Changing a minibinder against a TetR family regulator, one variant at a time

The target is a TetR family transcriptional regulator from the Acinetobacter calcoaceticus/baumannii complex, possibly one domain of it: MGPPLKYFGNKDGLFTAICDYRREMFFKDICIAFQPEQTSLKDYLIQTLIRFYKHIIQPEHIAFLRLVIEQTQCNATLSQYLYEKCALDVQNTIAQALLISHQSGEITCTSPDHSSLMYFGILRDIEWRMIMGMPLPPNETEVIDYINYCVDIFLKGHHKV
The binder is a 79-residue minibinder, and this was the first incumbent: DDDEDDEDDEEIDEAALARAEAVREDYKKNGDPKAAFEKYMEILETYPGISKSVINFIISTILELKAFDPDFDFLFFLN

Predicted starting complex, target first:
Amino acid sequence: MGPPLKYFGNKDGLFTAICDYRREMFFKDICIAFQPEQTSLKDYLIQTLIRFYKHIIQPEHIAFLRLVIEQTQCNATLSQYLYEKCALDVQNTIAQALLISHQSGEITCTSPDHSSLMYFGILRDIEWRMIMGMPLPPNETEVIDYINYCVDIFLKGHHKV
Amino acid sequence: DDDEDDEDDEEIDEAALARAEAVREDYKKNGDPKAAFEKYMEILETYPGISKSVINFIISTILELKAFDPDFDFLFFLN
């Protein structure tokens, strides 16, 4: 349920509407449930980060991040809203995939929540570079190679017993 | 006169979207984020029954203003 969009009421109303829009777009790209009968966990994790990468390199994403940084310094309510509505759902999607794979015996994952946080940290350097105006990796192939490298290490750390 | 201006939800959406697209094109040409933002707010006031998809288009293009004009502070404009 969105705010009354004609007037938004105030700056918090407009900010919330922007957050809701970005969350809807982000969920469409990222929060795809793991179905082990259709794909391997490795391929699922790689493809999820590729979709995440394609989302985070959009200029609108960086503009949104800068807006969030400006607003959350002075507004803890908006910070909590972003955490509860955006970050947790993304984290839970991957945590659930890891839990499913642990329960099936494919991996050993004693803390799906911590592992999900580690997983989404893989692309943090690229976001940082974009926010700071630093050079990005020269092409998508190098980013995909990096994603494969990180997922491989991540899964080795979850080696089934 | 009687056929396109105010008849049903689809016509209202099409009119609002057309105006929002025109604002976006003008912004690309002239680079005035305040004028574009004010026109987006006018569209939302003029067409109170538009669908969520048209509203989301307008929100996405408001973010575009921030992307291309980072110093534009549209949130404080509503204070």

Structures and binding effects described here are all computed predictions; none was measured. TetR family proteins typically bind DNA and regulate transcription.

The binder faced a site built from the target's helices and one loop. Phe8, Gly9 and Asn10 formed the loop; Leu14, Ala17, Ile18 and Tyr21 made a largely oily strip, and Phe64 and Leu67 added more grease. Charges lay around it, notably Lys11, Glu24, Glu60 and Glu70. The binder met this surface with its second and third helices and its C-terminal tail. Each variant below was compared with the incumbent, the best design so far.

The first variant combined K52R, A67G and F74M. On the binder's third helix, Lys52 formed a salt bridge with target Glu24 and Ala67 packed against Pro59. In the tail, Phe74 lay on Leu14, Ile18 and Leu67. As far as binding the target goes, the trio was predicted to be strongly detrimental, so the incumbent stayed. The model gave no trustworthy placement for the new side chains. One inference is that methionine could not replace the broad aromatic ring at 74, but the mutations were not separated.

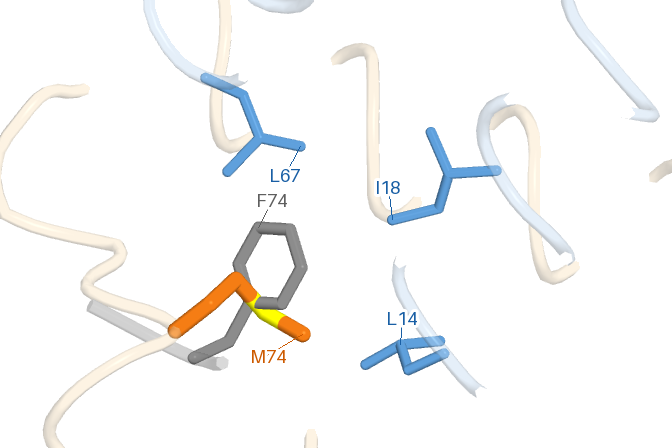
Close-up of F74M laid onto the earlier design's pose, with the old side chain gray, the new one orange and target residues Leu14, Ile18 and Leu67 blue. These views use one predicted model apiece and draw its polar contacts as dashes; some don't hold up in repeat predictions, and the text doesn't count them.

The next variant carried S60V and F76Y. Ser60, on the third helix, packed on target Tyr21; Phe76, in the tail, had no steady contact. Model output for the pair was impaired binding to the target, a plain loss, and the incumbent was kept. The new contacts could not be read with confidence. Valine lacks serine's hydroxyl, which may have mattered, but nothing here proves it.

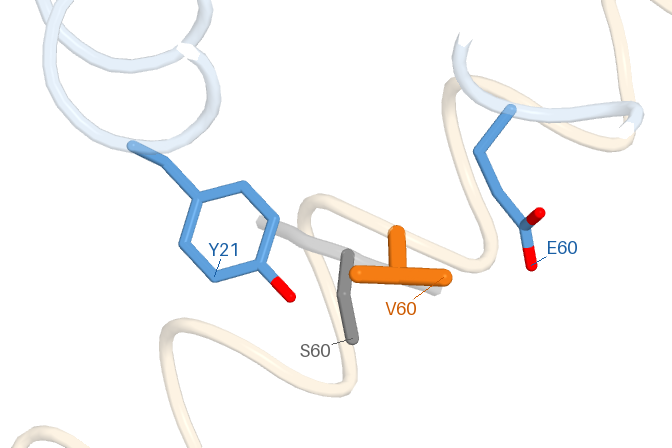
Close-up of S60V near target residues Tyr21 and Glu60.

Then came E45K, I59D, K66E and N79V. Glu45 and Asn79 only grazed target Lys6 and Lys11. Ile59 sat mid-interface on Ala17, Ile18 and Tyr21, while Lys66 packed on Ala63 and paired with Glu70. The complex between the target and this variant was predicted to bind much less tightly than the incumbent, which remained in place. Its interface was not reliably modelled. A likely contributor is Asp59, which would put a negative charge against an oily patch.

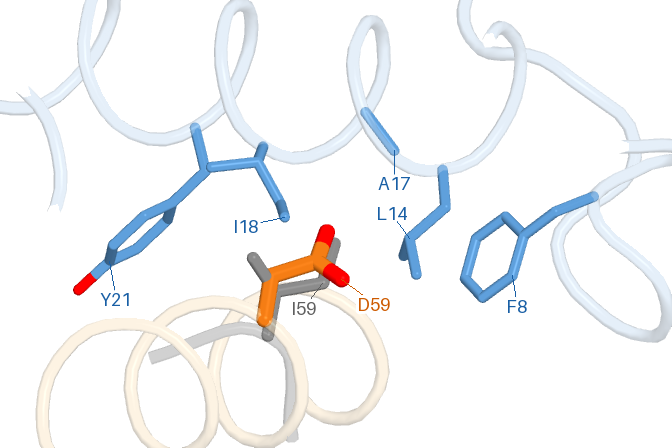
Close-up of I59D laid onto the earlier design's pose, near target residues Phe8, Leu14, Ala17, Ile18 and Tyr21.

A further variant made L44V, I55L, I59F and L63V together. Leu44, on the second helix, packed on target Phe8; Ile55 had no steady contact; Ile59 held its central place; and Leu63 touched Ile18, Tyr21, Arg22 and Phe64. Modeling suggested that, upon these mutations, the binder lost a great deal of affinity for the target. The incumbent stood, and no dependable new contacts emerged. All four replacements were oily, so hydrophobicity alone was evidently not enough; side-chain size may have been the problem.

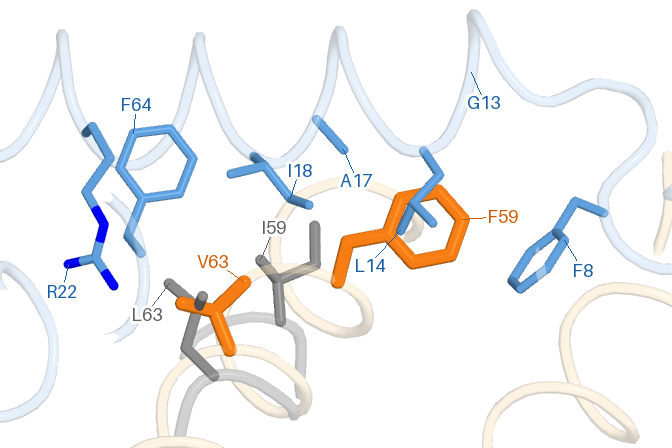
Close-up of L63V and I59F near target residues including Phe8, Leu14, Ala17, Ile18 and Phe64.

F37I, L44Y, F74Y and L78W were tried next. Phe37, on the second helix, and Leu78, in the tail, both packed on target Leu14. Leu44 covered Phe8, and Phe74 covered Leu14, Ile18 and Leu67. With the incumbent as reference, the variant was predicted to be far worse, and it was dropped. The model was unsure where the replacements sat. Tyrosine adds a polar hydroxyl at two greasy positions, a plausible but unproven cost.

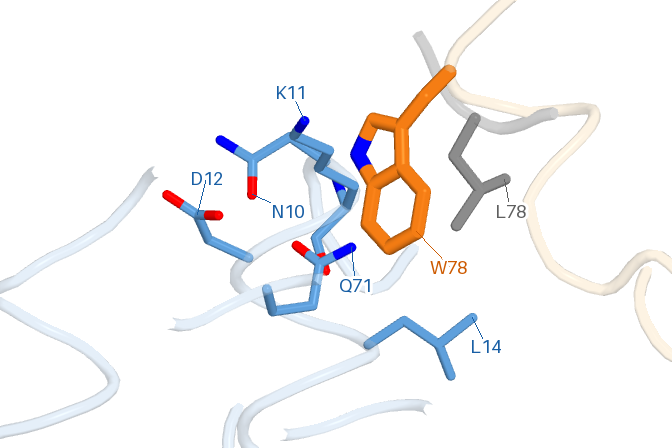
Close-up of L78W laid onto the earlier design's pose, near target residues Asn10, Lys11, Asp12, Leu14 and Gln71.

The following variant joined S60M, L63Y, A67W and N79W. Ser60 packed on target Tyr21, Leu63 on its four neighbors, and Ala67 on Pro59, while Asn79 just brushed Lys11. As far as binding the target goes, the set was predicted to be heavily detrimental, leaving the incumbent unchanged. No credible arrangement of the new side chains was found. Three bulky residues on one helix face may simply have been too large for the space.

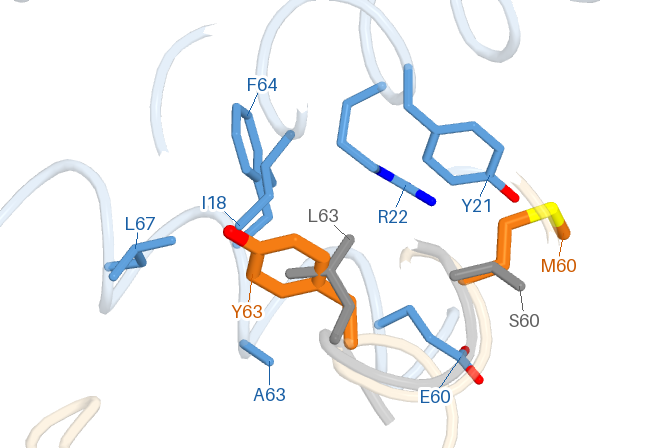
Close-up of L63Y and S60M laid onto the earlier design's pose, near target residues including Ile18, Tyr21, Glu60 and Phe64.

A smaller variant paired E45N with I55L. Glu45 made only slight contact with target Lys6, and Ile55 had none that was steady. Model output for the pair was essentially unaltered binding to the target, so the incumbent was retained. The binder's pose shifted: Asn45 came lightly against Phe8 and Gly9, and Leu55 packed on Phe8. The contacts do not explain why these additions brought no predicted gain.

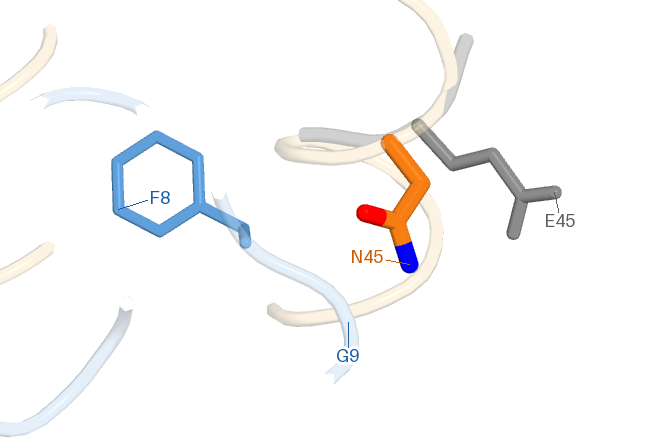
Close-up of E45N, with the old binder laid onto the new pose, near target residues Phe8 and Gly9.

K52V, I59M, L63Y and F74Y formed the next variant. The old residues supplied the salt bridge to target Glu24 and packing on Ala17, Ile18, Tyr21, Phe64 and Leu67, among others. The complex between the target and this variant was predicted to bind far less tightly than the incumbent, which was not replaced. The new interface was too uncertain to interpret. Valine cannot form the charge pair that Lys52 made, a probable part of the loss.

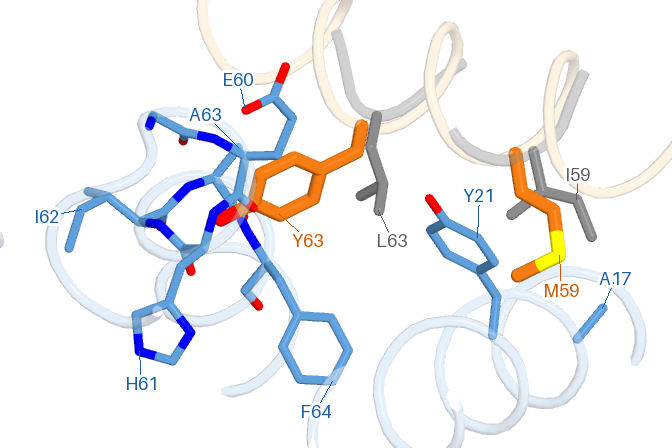
Close-up of L63Y and I59M laid onto the earlier design's pose, near target residues including Ala17, Tyr21, Glu60 and Phe64.

The next variant held D3N, G49D, N56Y and N79P. Asp3, on the first helix, and Gly49, in a loop, had no steady target contact. Asn56, on the third helix, packed on target Tyr21, and Asn79 barely met Lys11. Modeling suggested that, upon these mutations, the binder gained much affinity for the target, and the variant became the incumbent. Tyr56 packed on Tyr21 and Glu24 and hydrogen-bonded to Glu24. The backbones of Asp49 and Tyr47 bonded to Tyr7, and Pro79 formed a backbone-to-backbone bond with Lys11. Ile50 now packed on Tyr7 and Ile59 on Phe8. Tyr56's added aromatic surface probably helped, though the gain belongs to the group.

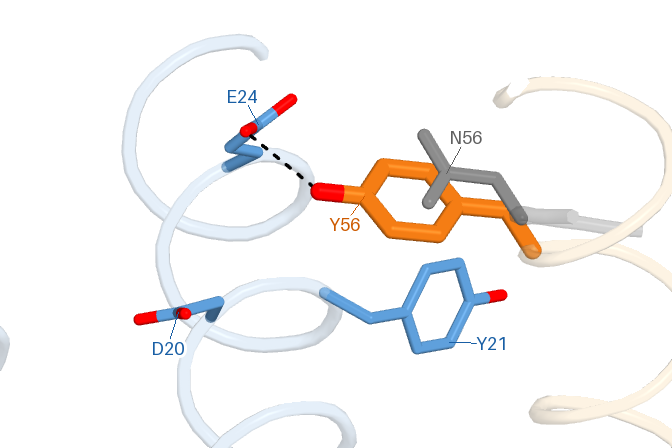
Close-up of N56Y near target residues Asp20, Tyr21 and Glu24.

Built on that new incumbent, a variant introduced K34V, I55L and D71G. Lys34 and Asp71 touched nothing steadily, while Ile55 now packed on target Tyr7 and Phe8. With the incumbent as reference, the variant was predicted to be worse, and it was set aside. Leu55 kept both contacts, but elsewhere Leu75 lost its packing on Leu14 and Pro79 its backbone bond with Lys11. Those losses may account for the result; which mutation caused them is unclear.

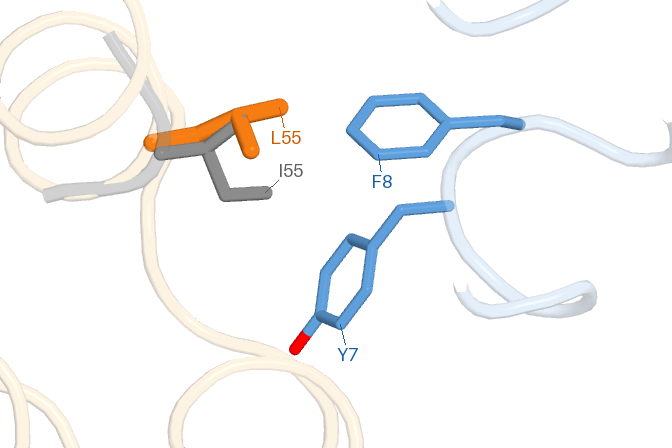
Close-up of I55L near target residues Tyr7 and Phe8.

D1S, V23A and E45N came next. Asp1 and Val23 lay away from the target, and Glu45 packed on target Pro3. As far as binding the target goes, this combination was predicted to be beneficial, and it became the incumbent. The Asn45 side chain hydrogen-bonded to the backbone of Gly2 and packed on Pro4. An uncharged amide suits that spot, a reasonable inference, though the same swap had brought no gain in an earlier pose with I55L.

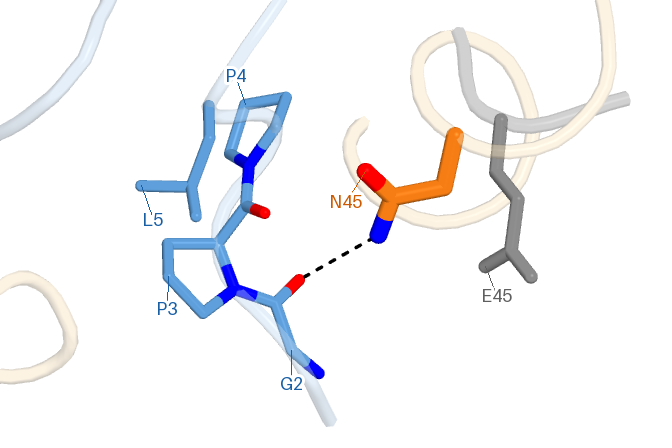
Close-up of E45N near target residues Gly2, Pro3, Pro4 and Leu5.

With that design as the base, F37L and I59V were combined. Phe37 packed on target Leu14, and Ile59 on Phe8, Ala17, Ile18 and Tyr21. Model output for the pair was severely impaired binding to the target, so the incumbent held. Leu37 lost its contact, Val59 lost Phe8, and the backbone bonds from Tyr47, Asp49 and Ile50 to Tyr7 disappeared. Both replacements were smaller, which may have left the oily surface less well covered.

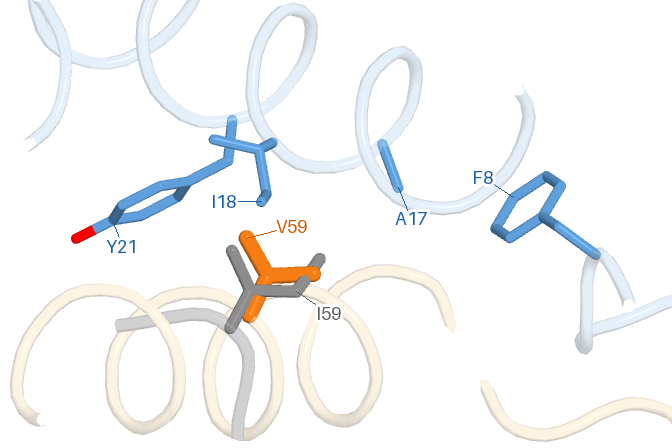
Close-up of I59V near target residues Phe8, Ala17, Ile18 and Tyr21.

T61A, D69N and P79N followed. Thr61 and Asp69 had no steady contact, whereas Pro79 packed on target Pro3 and Asn10 and shared a backbone-to-backbone bond with Lys11. The complex between the target and this variant was predicted to bind less tightly than the incumbent, which was kept. Asn79 packed only on Lys11. The lost tail contacts offer a likely explanation, since the other two sites showed no change.

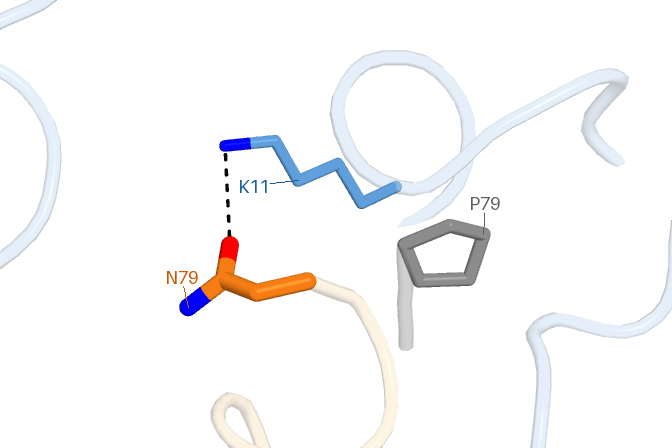
Close-up of P79N, with the old binder laid onto the new pose, near target residue Lys11.

Another variant carried E38S, L75M and L78K. Glu38 scarcely met target Met1. Leu75 packed on Lys11, Leu14 and Gln71, and Leu78 on Pro3, Asn10, Lys11 and Leu14. Modeling suggested that, upon these mutations, the binder lost much of its affinity for the target, and the incumbent survived. The pose moved, Met75 touched nothing steadily, Lys78 only skimmed Lys11, and the backbone bonds to Tyr7 were gone. Placing one lysine near another probably did not help.

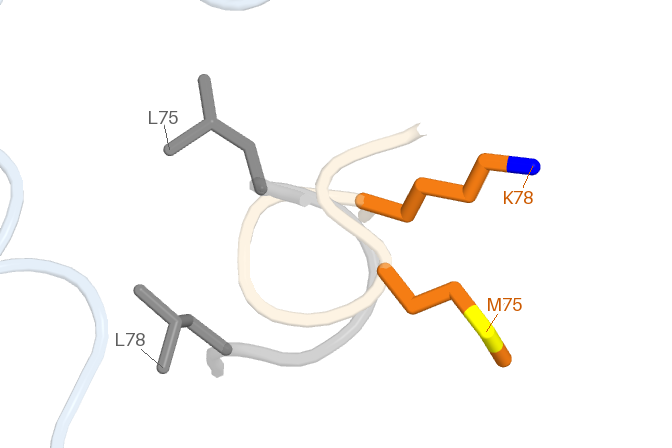
Close-up of L75M and L78K, with the old binder laid onto the new pose and no target residue close enough to be drawn.

F37M, Y47L, A67F and F77W were tested together. Phe37 packed on target Leu14, Tyr47's backbone bonded to Tyr7, Ala67 packed on Pro59, and Phe77 had no steady contact. With the incumbent as reference, the variant was predicted to be far worse and was not carried forward. Met37 and Leu47 lost their contacts. Phe67 still packed on Pro59, and Ser60 gained a hydrogen bond to Glu60, but Lys66 lost its packing on Leu67. The missing aromatic contact at 37 may be one cause.

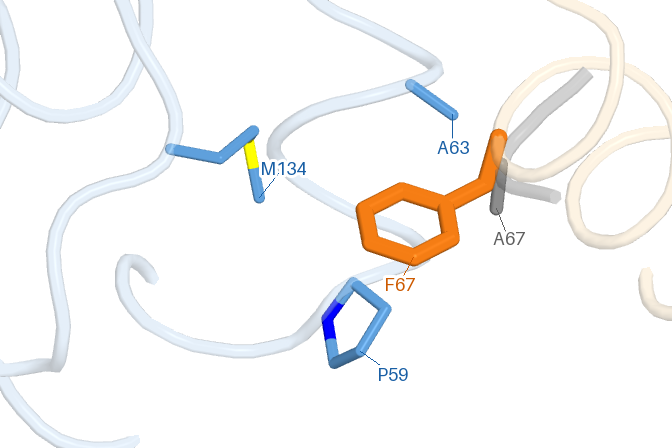
Close-up of A67F near target residues Pro59, Ala63 and Met134.

The next variant made M41F, P48L, I55V and F74M. Met41 packed on target Pro4, Pro48 brushed Lys6 and Tyr7, Ile55 packed on Tyr7 and Phe8, and Phe74 covered Leu14, Ile18 and Leu67. As far as binding the target goes, the group was predicted to be strongly detrimental; the incumbent remained. The pose shifted. Phe41 reached Leu14, but Val55 made only faint contacts, and Met74 moved to Leu67 and Glu70. Backbone bonds to Tyr7 were also lost. Weaker oily packing is a fair inference, without singling out one mutation.

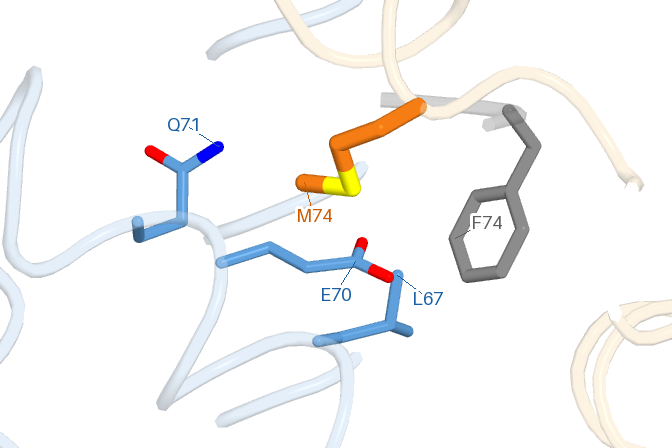
Close-up of F74M, with the old binder laid onto the new pose, near target residues Leu67, Glu70 and Gln71.

L44F was then paired with I59V. Leu44 packed on target Pro4, Tyr7 and Phe8, and Ile59 on Phe8, Ala17, Ile18 and Tyr21. Model output for the pair was impaired binding to the target, a plain loss that left the incumbent in place. Val59 kept all its partners here, but Phe44 kept only Phe8, and the shifted pose lost the backbone bonds to Tyr7. The broader loss of contacts may matter more than either side chain.

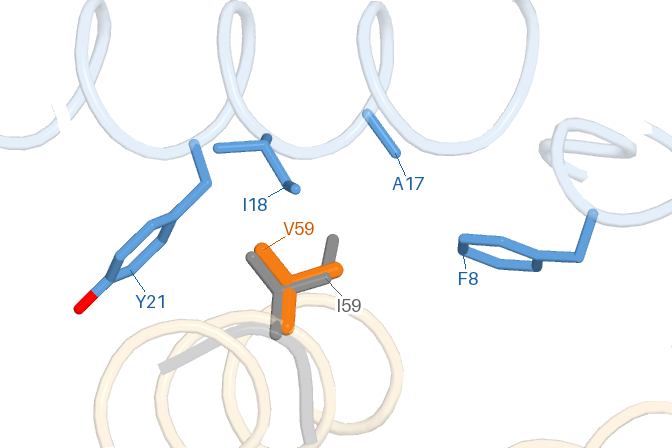
Close-up of I59V near target residues Phe8, Ala17, Ile18 and Tyr21.

A two-mutation variant joined K52M to L78K. Lys52 formed the salt bridge with target Glu24, and Leu78 packed on Pro3, Asn10, Lys11 and Leu14. The complex between the target and this variant was predicted to bind much less tightly than the incumbent, so nothing changed. The modelled interface was not trustworthy. The swap removed a positive charge facing Glu24 and added one near Lys11, both unfavorable on simple charge grounds.

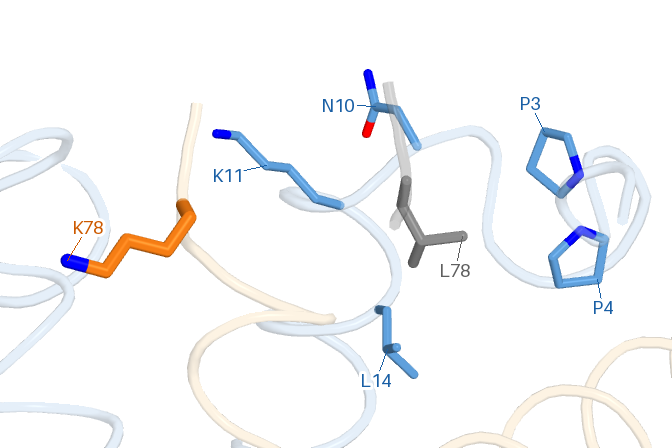
Close-up of L78K laid onto the earlier design's pose, near target residues Pro3, Pro4, Asn10, Lys11 and Leu14.

Another pair was I59M and F76D. Ile59 packed on target Phe8, Ala17, Ile18 and Tyr21; Phe76 had no steady contact. Modeling suggested that, upon these mutations, the binder gained affinity for the target, and the variant became the incumbent. Met59 kept those partners and added Leu14, while Asp76 formed a salt bridge with Lys11. Met41 packed on Phe8 and Ser60 bonded to Glu60, although the backbone bonds from Tyr47 and Asp49 to Tyr7 were lost. Opposite charges at 76 and Lys11 are a likely source of help, but the pair was not split.

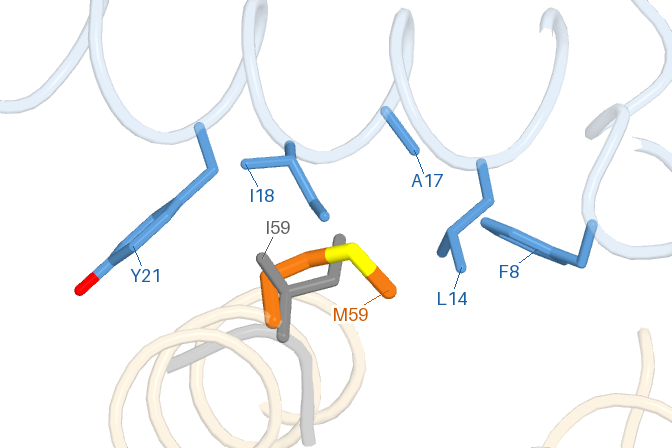
Close-up of I59M near target residues Phe8, Leu14, Ala17, Ile18 and Tyr21.

That last variant was the best design overall, with predicted binding far better than the start's: SDNEDDEDDEEIDEAALARAEAAREDYKKNGDPKAAFEKYMEILNTYPDISKSVIYFIMSTILELKAFDPDFDFLDFLP

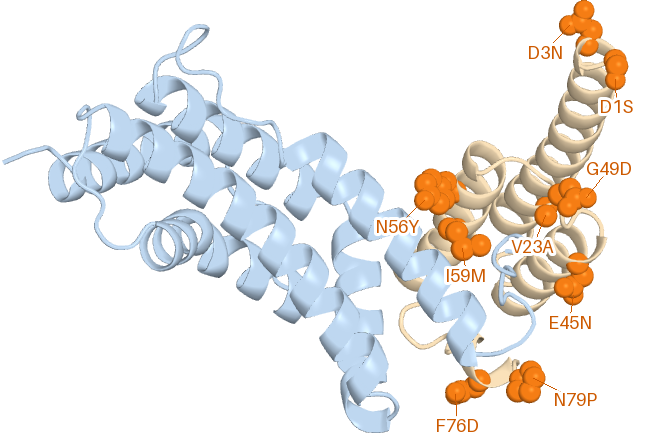
The whole final complex, with the target pale blue, the binder pale orange and the side chains that differ from the start shown as orange spheres.

What does this target want from a binder? The predictions favor an oily core against Phe8, Leu14, Ala17, Ile18 and Tyr21. Phe37, Leu63, Phe74, Leu75 and Leu78 supply much of it, and every variant that replaced one of them was predicted to be far worse, though always alongside other mutations. At 59, methionine appears in the best design, but it also appeared in a poor combination, so its value depends on its surroundings. Valine, phenylalanine and aspartate there all came in losing variants.

Charge should complement the target. The predictions favor Lys52 facing Glu24, Lys66 facing Glu70 and Asp76 facing Lys11. Even arginine at 52 came in a losing group, so positive charge alone may not suffice. Tyr56 adds aromatic packing and a hydrogen bond near Glu24, and Pro79 helps anchor the tail at Lys11. Small residues are the safer choice at 60 and 67, where larger ones appeared only in losing variants.

The things to avoid are charge buried against the oily strip, lysine at 78, and acids beside target acids. The final design still has two of the last kind: Glu64 near Glu60 and Asp73 near Glu70. Since most mutations were tested in groups, these lessons are best treated as starting points for single-mutation tests.